# A nanobody against a glucose-family PTS IIA component

## The starting interface

The starting design was a 122-residue nanobody modelled against the IIA component of a glucose-subfamily phosphotransferase system (PTS) from Anaerococcus. None of the binders described here was made or assayed; their structures and binding effects are all predictions.

Target sequence: MFDFFKKKKKEEKIVSIASPVKGKVVKLEEVPDPVFAEKMVGDGFAVEPENGEVFAPVSGEVTLQPEGYHAIGIKTQEGLEVLVHFGLETVELKGEGFTPHVKVGDIVKKGDKVLSVDIEKIKDKVPSIITPCIVANLEENILSEINFDANCGKEVQTVTIAE

Starting binder: QVQLQESGGGLVQAGGSLRLSCAVSGSISGIRSFDWYRQAPGKQRELVASLLAGRSTKYADSVKGRFTITRDNAKNTVYLQMNSLKPEDTAVYYCHAVELRLGRDFGIRRYWGQGTQVTVSS

Residues are numbered sequentially along each chain, without an antibody numbering scheme. The binder gathered Ser33 and Asp35 of CDR1, framework Leu47, Leu52 of CDR2 and Val98 of CDR3 around the target's Met40. Binder Lys58 formed a salt bridge with target Glu38 and a hydrogen bond to its backbone. The rest of CDR3 spread over a largely hydrophobic surface that included the target's Val35, Phe36, Val41, Leu64 and Leu83.

## Around the target's Met40

With p.Val98Met, predicted binding suffered severely. Binder Val98 had rested against the target's Val35 and Met40, whereas the mutant could not be placed on the target with confidence. Methionine is also hydrophobic, but its greater length may have been too much for a space suited to compact valine.

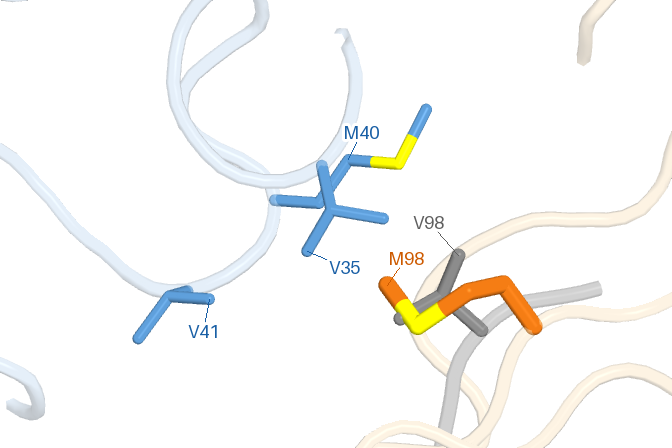
The p.Val98Met change near target Val35, Met40 and Val41, with the old side chain gray, the new one orange and target residues blue. Only one of the repeated predictions is pictured each time, with dashes for its possible hydrogen bonds; the text counts only contacts that most of the models share.

The p.Ser33Ala/p.Leu52Ile mutant gained predicted affinity and became the best design so far. Both CDR positions still lay against target Met40, and Ile52 also reached target Glu38. Elsewhere, binder Leu102 settled on target Leu64, while Lys58 lost its hydrogen bond to the Glu38 backbone. Shedding a hydroxyl beside the nonpolar methionine may have helped, as may the different branching of isoleucine, but the two changes were not tested separately.

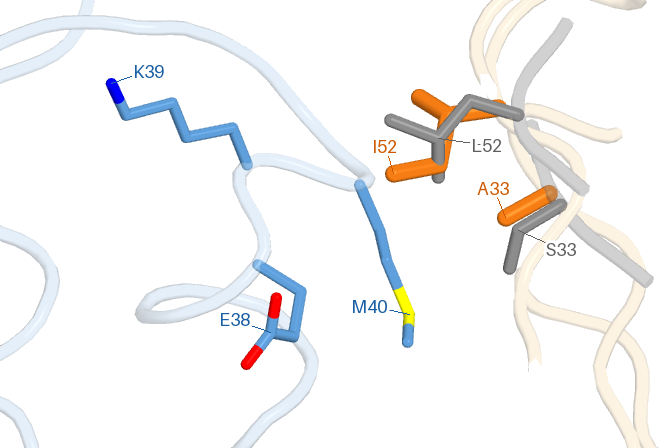
The p.Ser33Ala/p.Leu52Ile changes near target Glu38, Lys39 and Met40.

## CDR2 and the CDR3 loop

Adopting p.Lys58Arg/p.Gly103Tyr would have meant a loss of predicted binding. In CDR2, Arg58 formed a salt bridge with target Glu38, which the lysine now only brushed. In CDR3, Gly103 had skimmed the target's Thr63, Leu64 and Gln65, whereas tyrosine grazed only Leu64. The ring may have hindered the loop's approach, although neither change could be blamed alone.

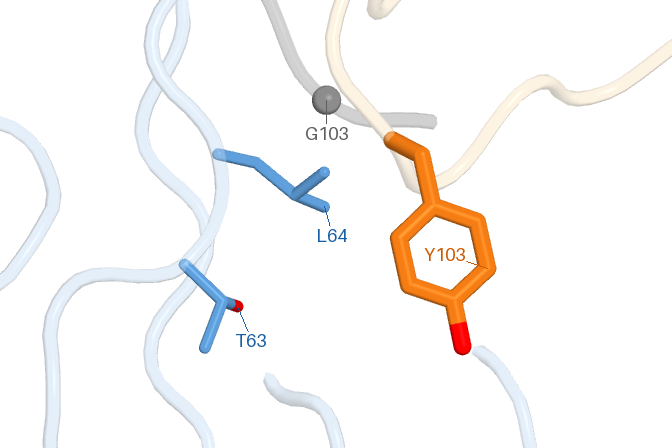
The p.Gly103Tyr change near target Thr63 and Leu64.

When p.Arg104Gly was compared with the best design so far, the predicted advantage went to the existing design. Binder Arg104 had lightly touched the target's Gln65 and Pro66, and glycine made no lasting contact. Such faint contacts hardly explained the loss, and added loop flexibility may have contributed.

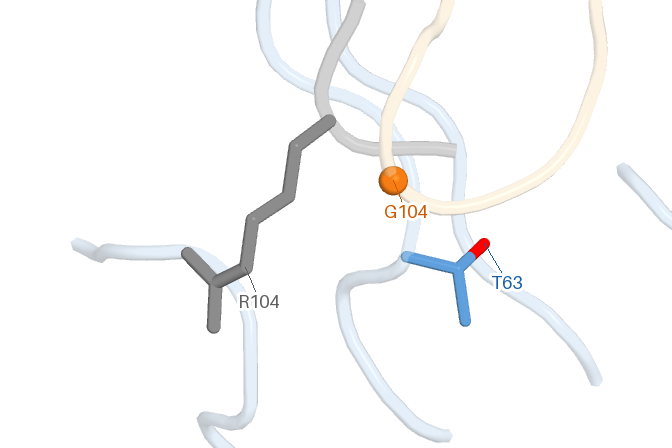
The p.Arg104Gly change near target Thr63, with the old binder laid onto the new pose.

For p.Leu100Gly, predicted affinity was far lower. Leu100 of CDR3 had covered target Val41, and without its side chain no reliable bound arrangement emerged. This suggested that the leucine supplied an important hydrophobic anchor, supported the loop's shape, or both.

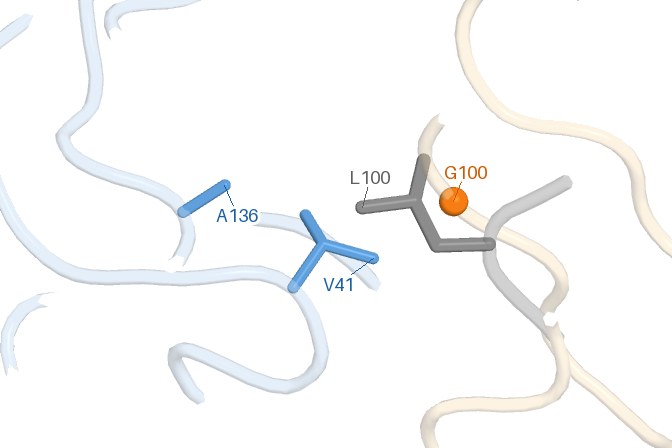
The p.Leu100Gly change near target Val41 and Ala136.

## Beside the target's Asp33 to Met40 segment

After p.Arg110Gln, computed affinity stood above that of the best design so far, and the change was kept. Arg110 of CDR3 had lain against target Val35 and formed a salt bridge with target Asp33. Glutamine retained the packing without the bridge, and binder Lys58 regained its hydrogen bond to the target's Glu38 backbone. Exposed salt bridges often contribute little, and the shorter, neutral side chain perhaps let the binder sit more comfortably.

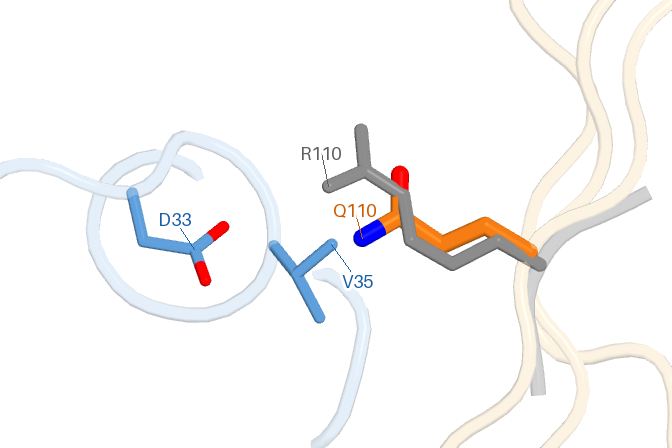
The p.Arg110Gln change near target Asp33 and Val35.

With p.Asp35Glu, modelled binding deteriorated sharply. Both side chains at this CDR1 position touched target Met40, but the longer glutamate brought its negative charge close to target Glu38. Binder Leu47 came away from Glu38 and Met40, and Lys58 lost its backbone hydrogen bond. Charge repulsion probably unsettled this patch, and a new hydrogen bond from binder Arg32 to the target's Val41 backbone did not compensate.

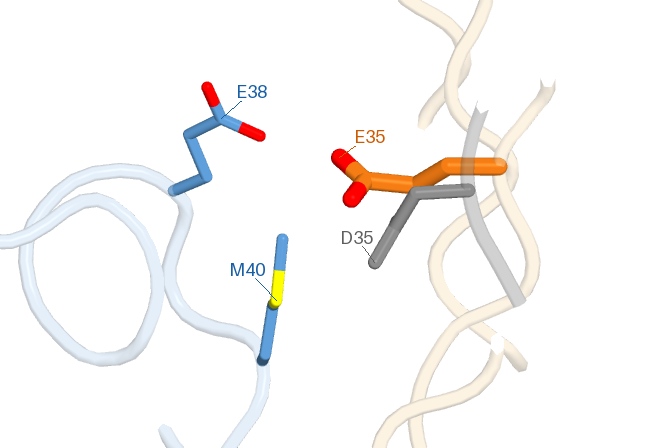
The p.Asp35Glu change near target Glu38 and Met40.

## Along the target's Thr63 to Glu67 segment

The p.Phe106Gly mutant gained greatly in predicted affinity and became the best design so far. Phe106 of CDR3 had pressed against the target's Leu64, Pro66, Ala71 and Leu83, while glycine merely brushed Leu64, Gln65 and Pro66. However, binder Leu100 now packed on Leu64, and Gly103 formed backbone-to-backbone hydrogen bonds with target Thr63 and Gln65. The ring had apparently kept the loop from lying along this strand edge. A side chain with extensive contacts can thus stand in the way of a more favorable arrangement.

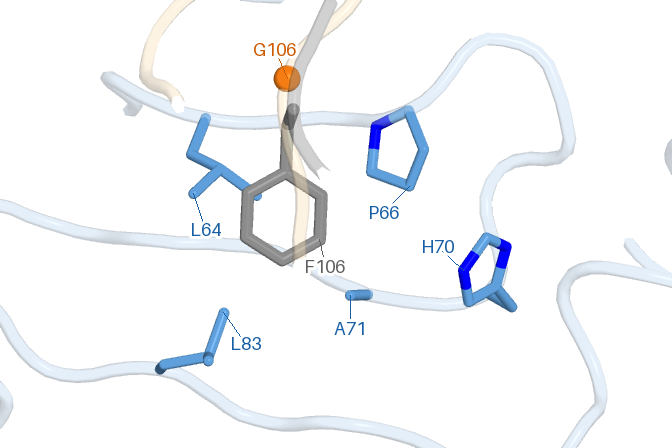
The p.Phe106Gly change near target Leu64, Pro66, His70, Ala71 and Leu83.

Introducing p.Arg101Lys left predicted binding essentially unchanged, and it was not kept. Either residue at this CDR3 position only grazed target Leu64, so exchanging one positive side chain for another plausibly mattered little. Binder Ile108 lost its contact with target Val35 at no evident cost.

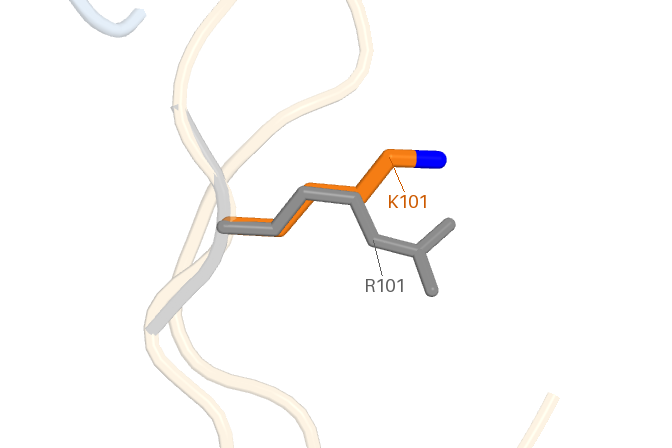
The p.Arg101Lys change, with no target residue close enough to be drawn.

## Near the target's Val41 and Ala136

The computed comparison of p.Arg32Thr with the best design so far ended in a tie, and arginine stayed. Arg32 of CDR1 had packed on target Val41 and hydrogen-bonded to the backbone of Ala136, whereas threonine bonded to the backbone of Met40. Binder Leu100 gained contact with Val41, and Ile108 left target Val35. The gains and losses seemed to balance.

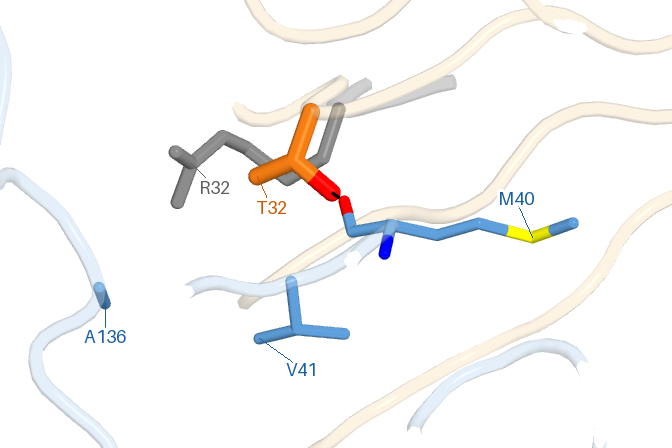
The p.Arg32Thr change near target Met40, Val41 and Ala136.

For p.Leu100Gln, predicted affinity was lower. The leucine's packing on target Leu64 gave way to glancing contacts with Val41, Leu64, Leu83 and Ala136, and binder Ile108 lost its hold on Leu83. A polar amide presumably suited these nonpolar surroundings poorly. Together with the glycine mutant, this pointed to a need for hydrophobic bulk at binder position 100.

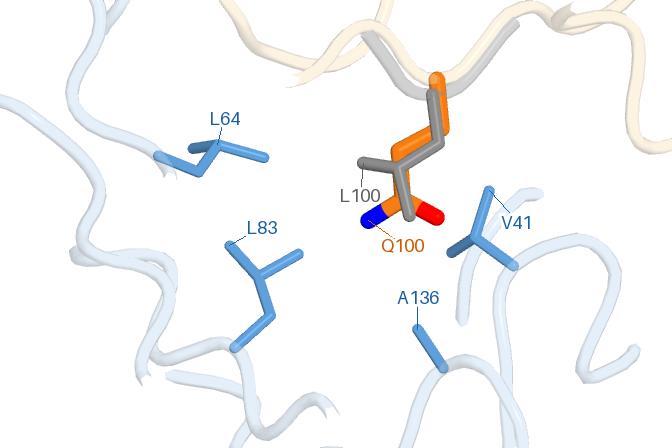
The p.Leu100Gln change near target Val41, Leu64, Leu83 and Ala136.

## The CDR3 tip and the target's Glu67

After p.Arg104Asn/p.Asp105Asn, expected affinity stood level with that of the best design so far, and the pair was set aside. Binder Asn104 lay against target Val104, as the arginine had. Binder Asp105 had placed its charge near target Glu67, while Asn105 lightly touched Gln65 and Glu67. Removing the like-charge pairing brought no net benefit, though the two changes could have offset each other.

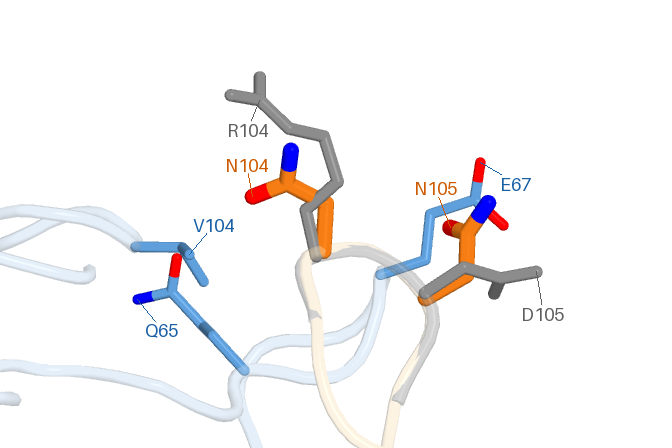
The p.Arg104Asn/p.Asp105Asn changes near target Gln65, Glu67 and Val104.

With p.Asp105Gly, predicted binding was unaffected, so aspartate remained. Glycine removed the charge beside target Glu67 and made a backbone-to-backbone hydrogen bond with target Gln65, while binder Ile108 slipped off target Val35. Any repulsion at the loop tip was therefore probably mild, perhaps because water screened it.

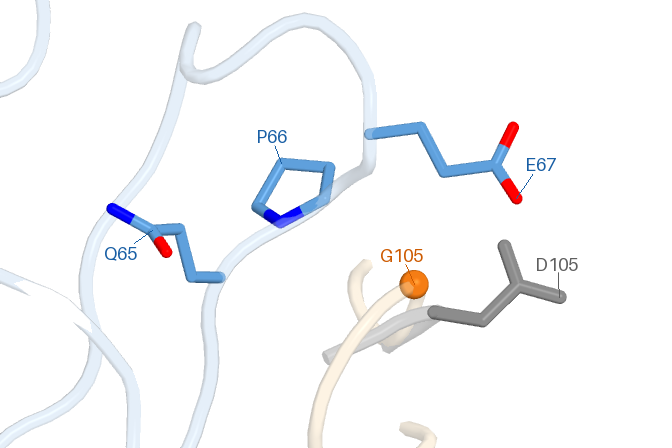
The p.Asp105Gly change near target Gln65, Pro66 and Glu67.

## CDR1 against the target's Met40 and Val41

The p.Arg32Met mutant kept about the same predicted affinity and was not carried forward. Methionine packed on the target's Val41 and Ala136, giving up arginine's hydrogen bond to the Ala136 backbone, and binder Ile108 again left target Val35. Like threonine, it suggested that this position needed no positive charge.

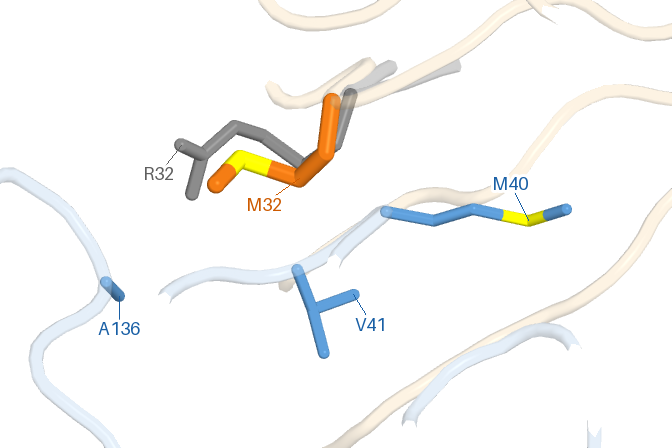
The p.Arg32Met change near target Met40, Val41 and Ala136.

Taking on p.Ala33Leu would have brought a large loss of predicted binding. Binder Leu33 still touched target Met40, as alanine had, but its neighbors were dislodged. Binder Arg32 lost its packing on target Val41, Asp35 on Met40, and Leu47 on Glu38. The larger side chain probably wedged the surfaces apart at a site with room only for a small residue.

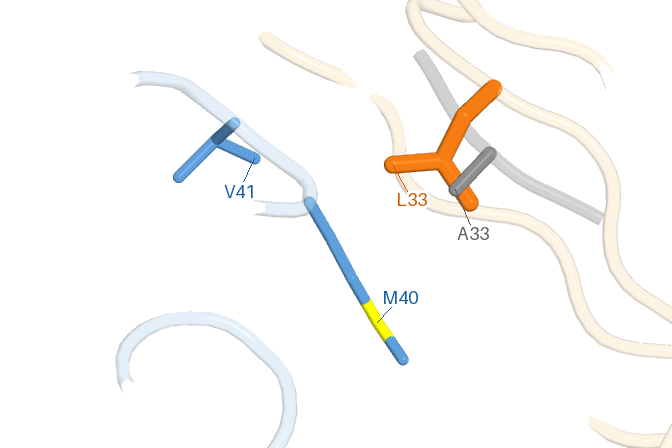
The p.Ala33Leu change near target Met40 and Val41.

## CDR3 beside the target's Thr63 and Leu64

Modelled binding of p.Leu102Ser was on a par with the best design so far, which was retained. Binder Leu102 had rested on target Leu64, whereas serine only skimmed Thr63 and Leu64. Unlike Leu100, this leucine appeared to supply dispensable packing.

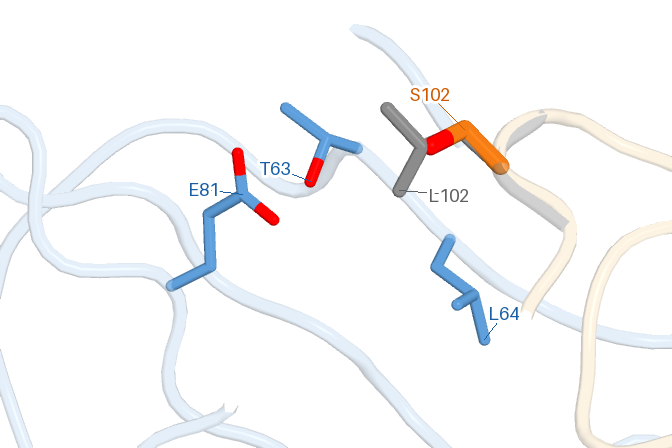
The p.Leu102Ser change near target Thr63, Leu64 and Glu81.

For p.Leu102Ile, predicted affinity was similar, and leucine stayed. Isoleucine shifted the contact from target Leu64 to Thr63. Tolerance of both serine and isoleucine suggested a peripheral position with little preference for size or polarity.

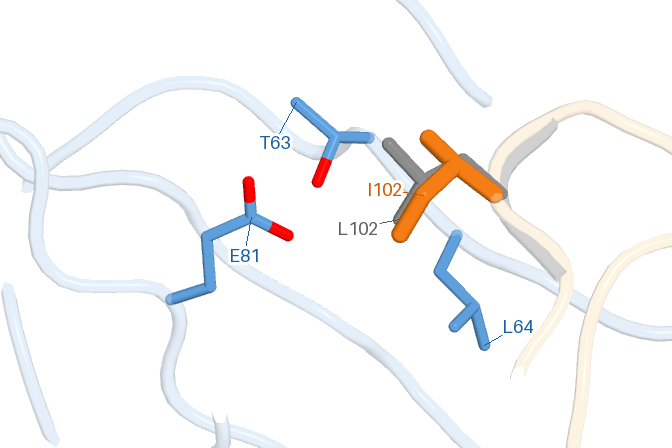
The p.Leu102Ile change near target Thr63, Leu64 and Glu81.

## What the target asks of a binder

The best design overall carried p.Ser33Ala/p.Leu52Ile/p.Phe106Gly/p.Arg110Gln. Its interface was modelled with confidence, and its predicted binding far exceeded that of the starting design.

Final binder: QVQLQESGGGLVQAGGSLRLSCAVSGSISGIRAFDWYRQAPGKQRELVASLIAGRSTKYADSVKGRFTITRDNAKNTVYLQMNSLKPEDTAVYYCHAVELRLGRDGGIRQYWGQGTQVTVSS

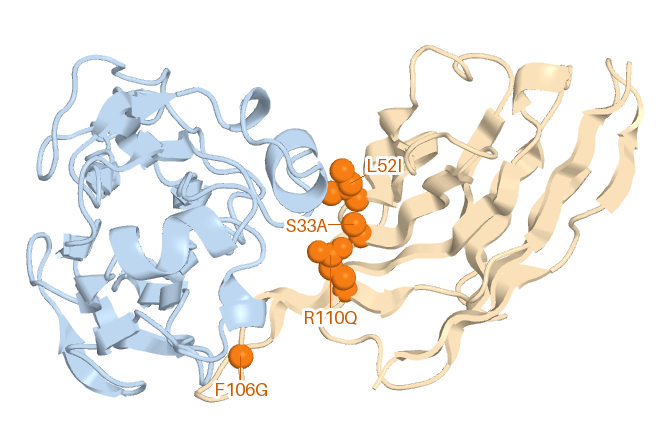
The whole final complex, with the target pale blue, the binder pale orange and side chains that differ from the start as orange spheres.

The predictions favored a close fit around the target's Met40, made by a small residue at binder position 33, the short Asp35, and hydrophobic Leu47 and Ile52, with Lys58 engaging target Glu38. On the target's Val35, they favored compact Val98 and neutral Gln110. Binder Leu100 supplied hydrophobic bulk against target Leu64, and Ile108, which was never varied, covered the target's Val35, Phe36, Val41 and Leu83. Glycine at binder position 106 was strongly favored, apparently because it let the Gly103 backbone pair with target Thr63 and Gln65.

Binder positions 32, 101, 102 and 105 tolerated the alternatives tried, while position 104 accepted asparagine in a double mutant but fared worse with glycine in an earlier design. The predictions argued against extra bulk at binder positions 33 and 98, a longer acidic side chain reaching toward target Glu38, glycine or a polar amide at position 100, and an aromatic ring at position 106.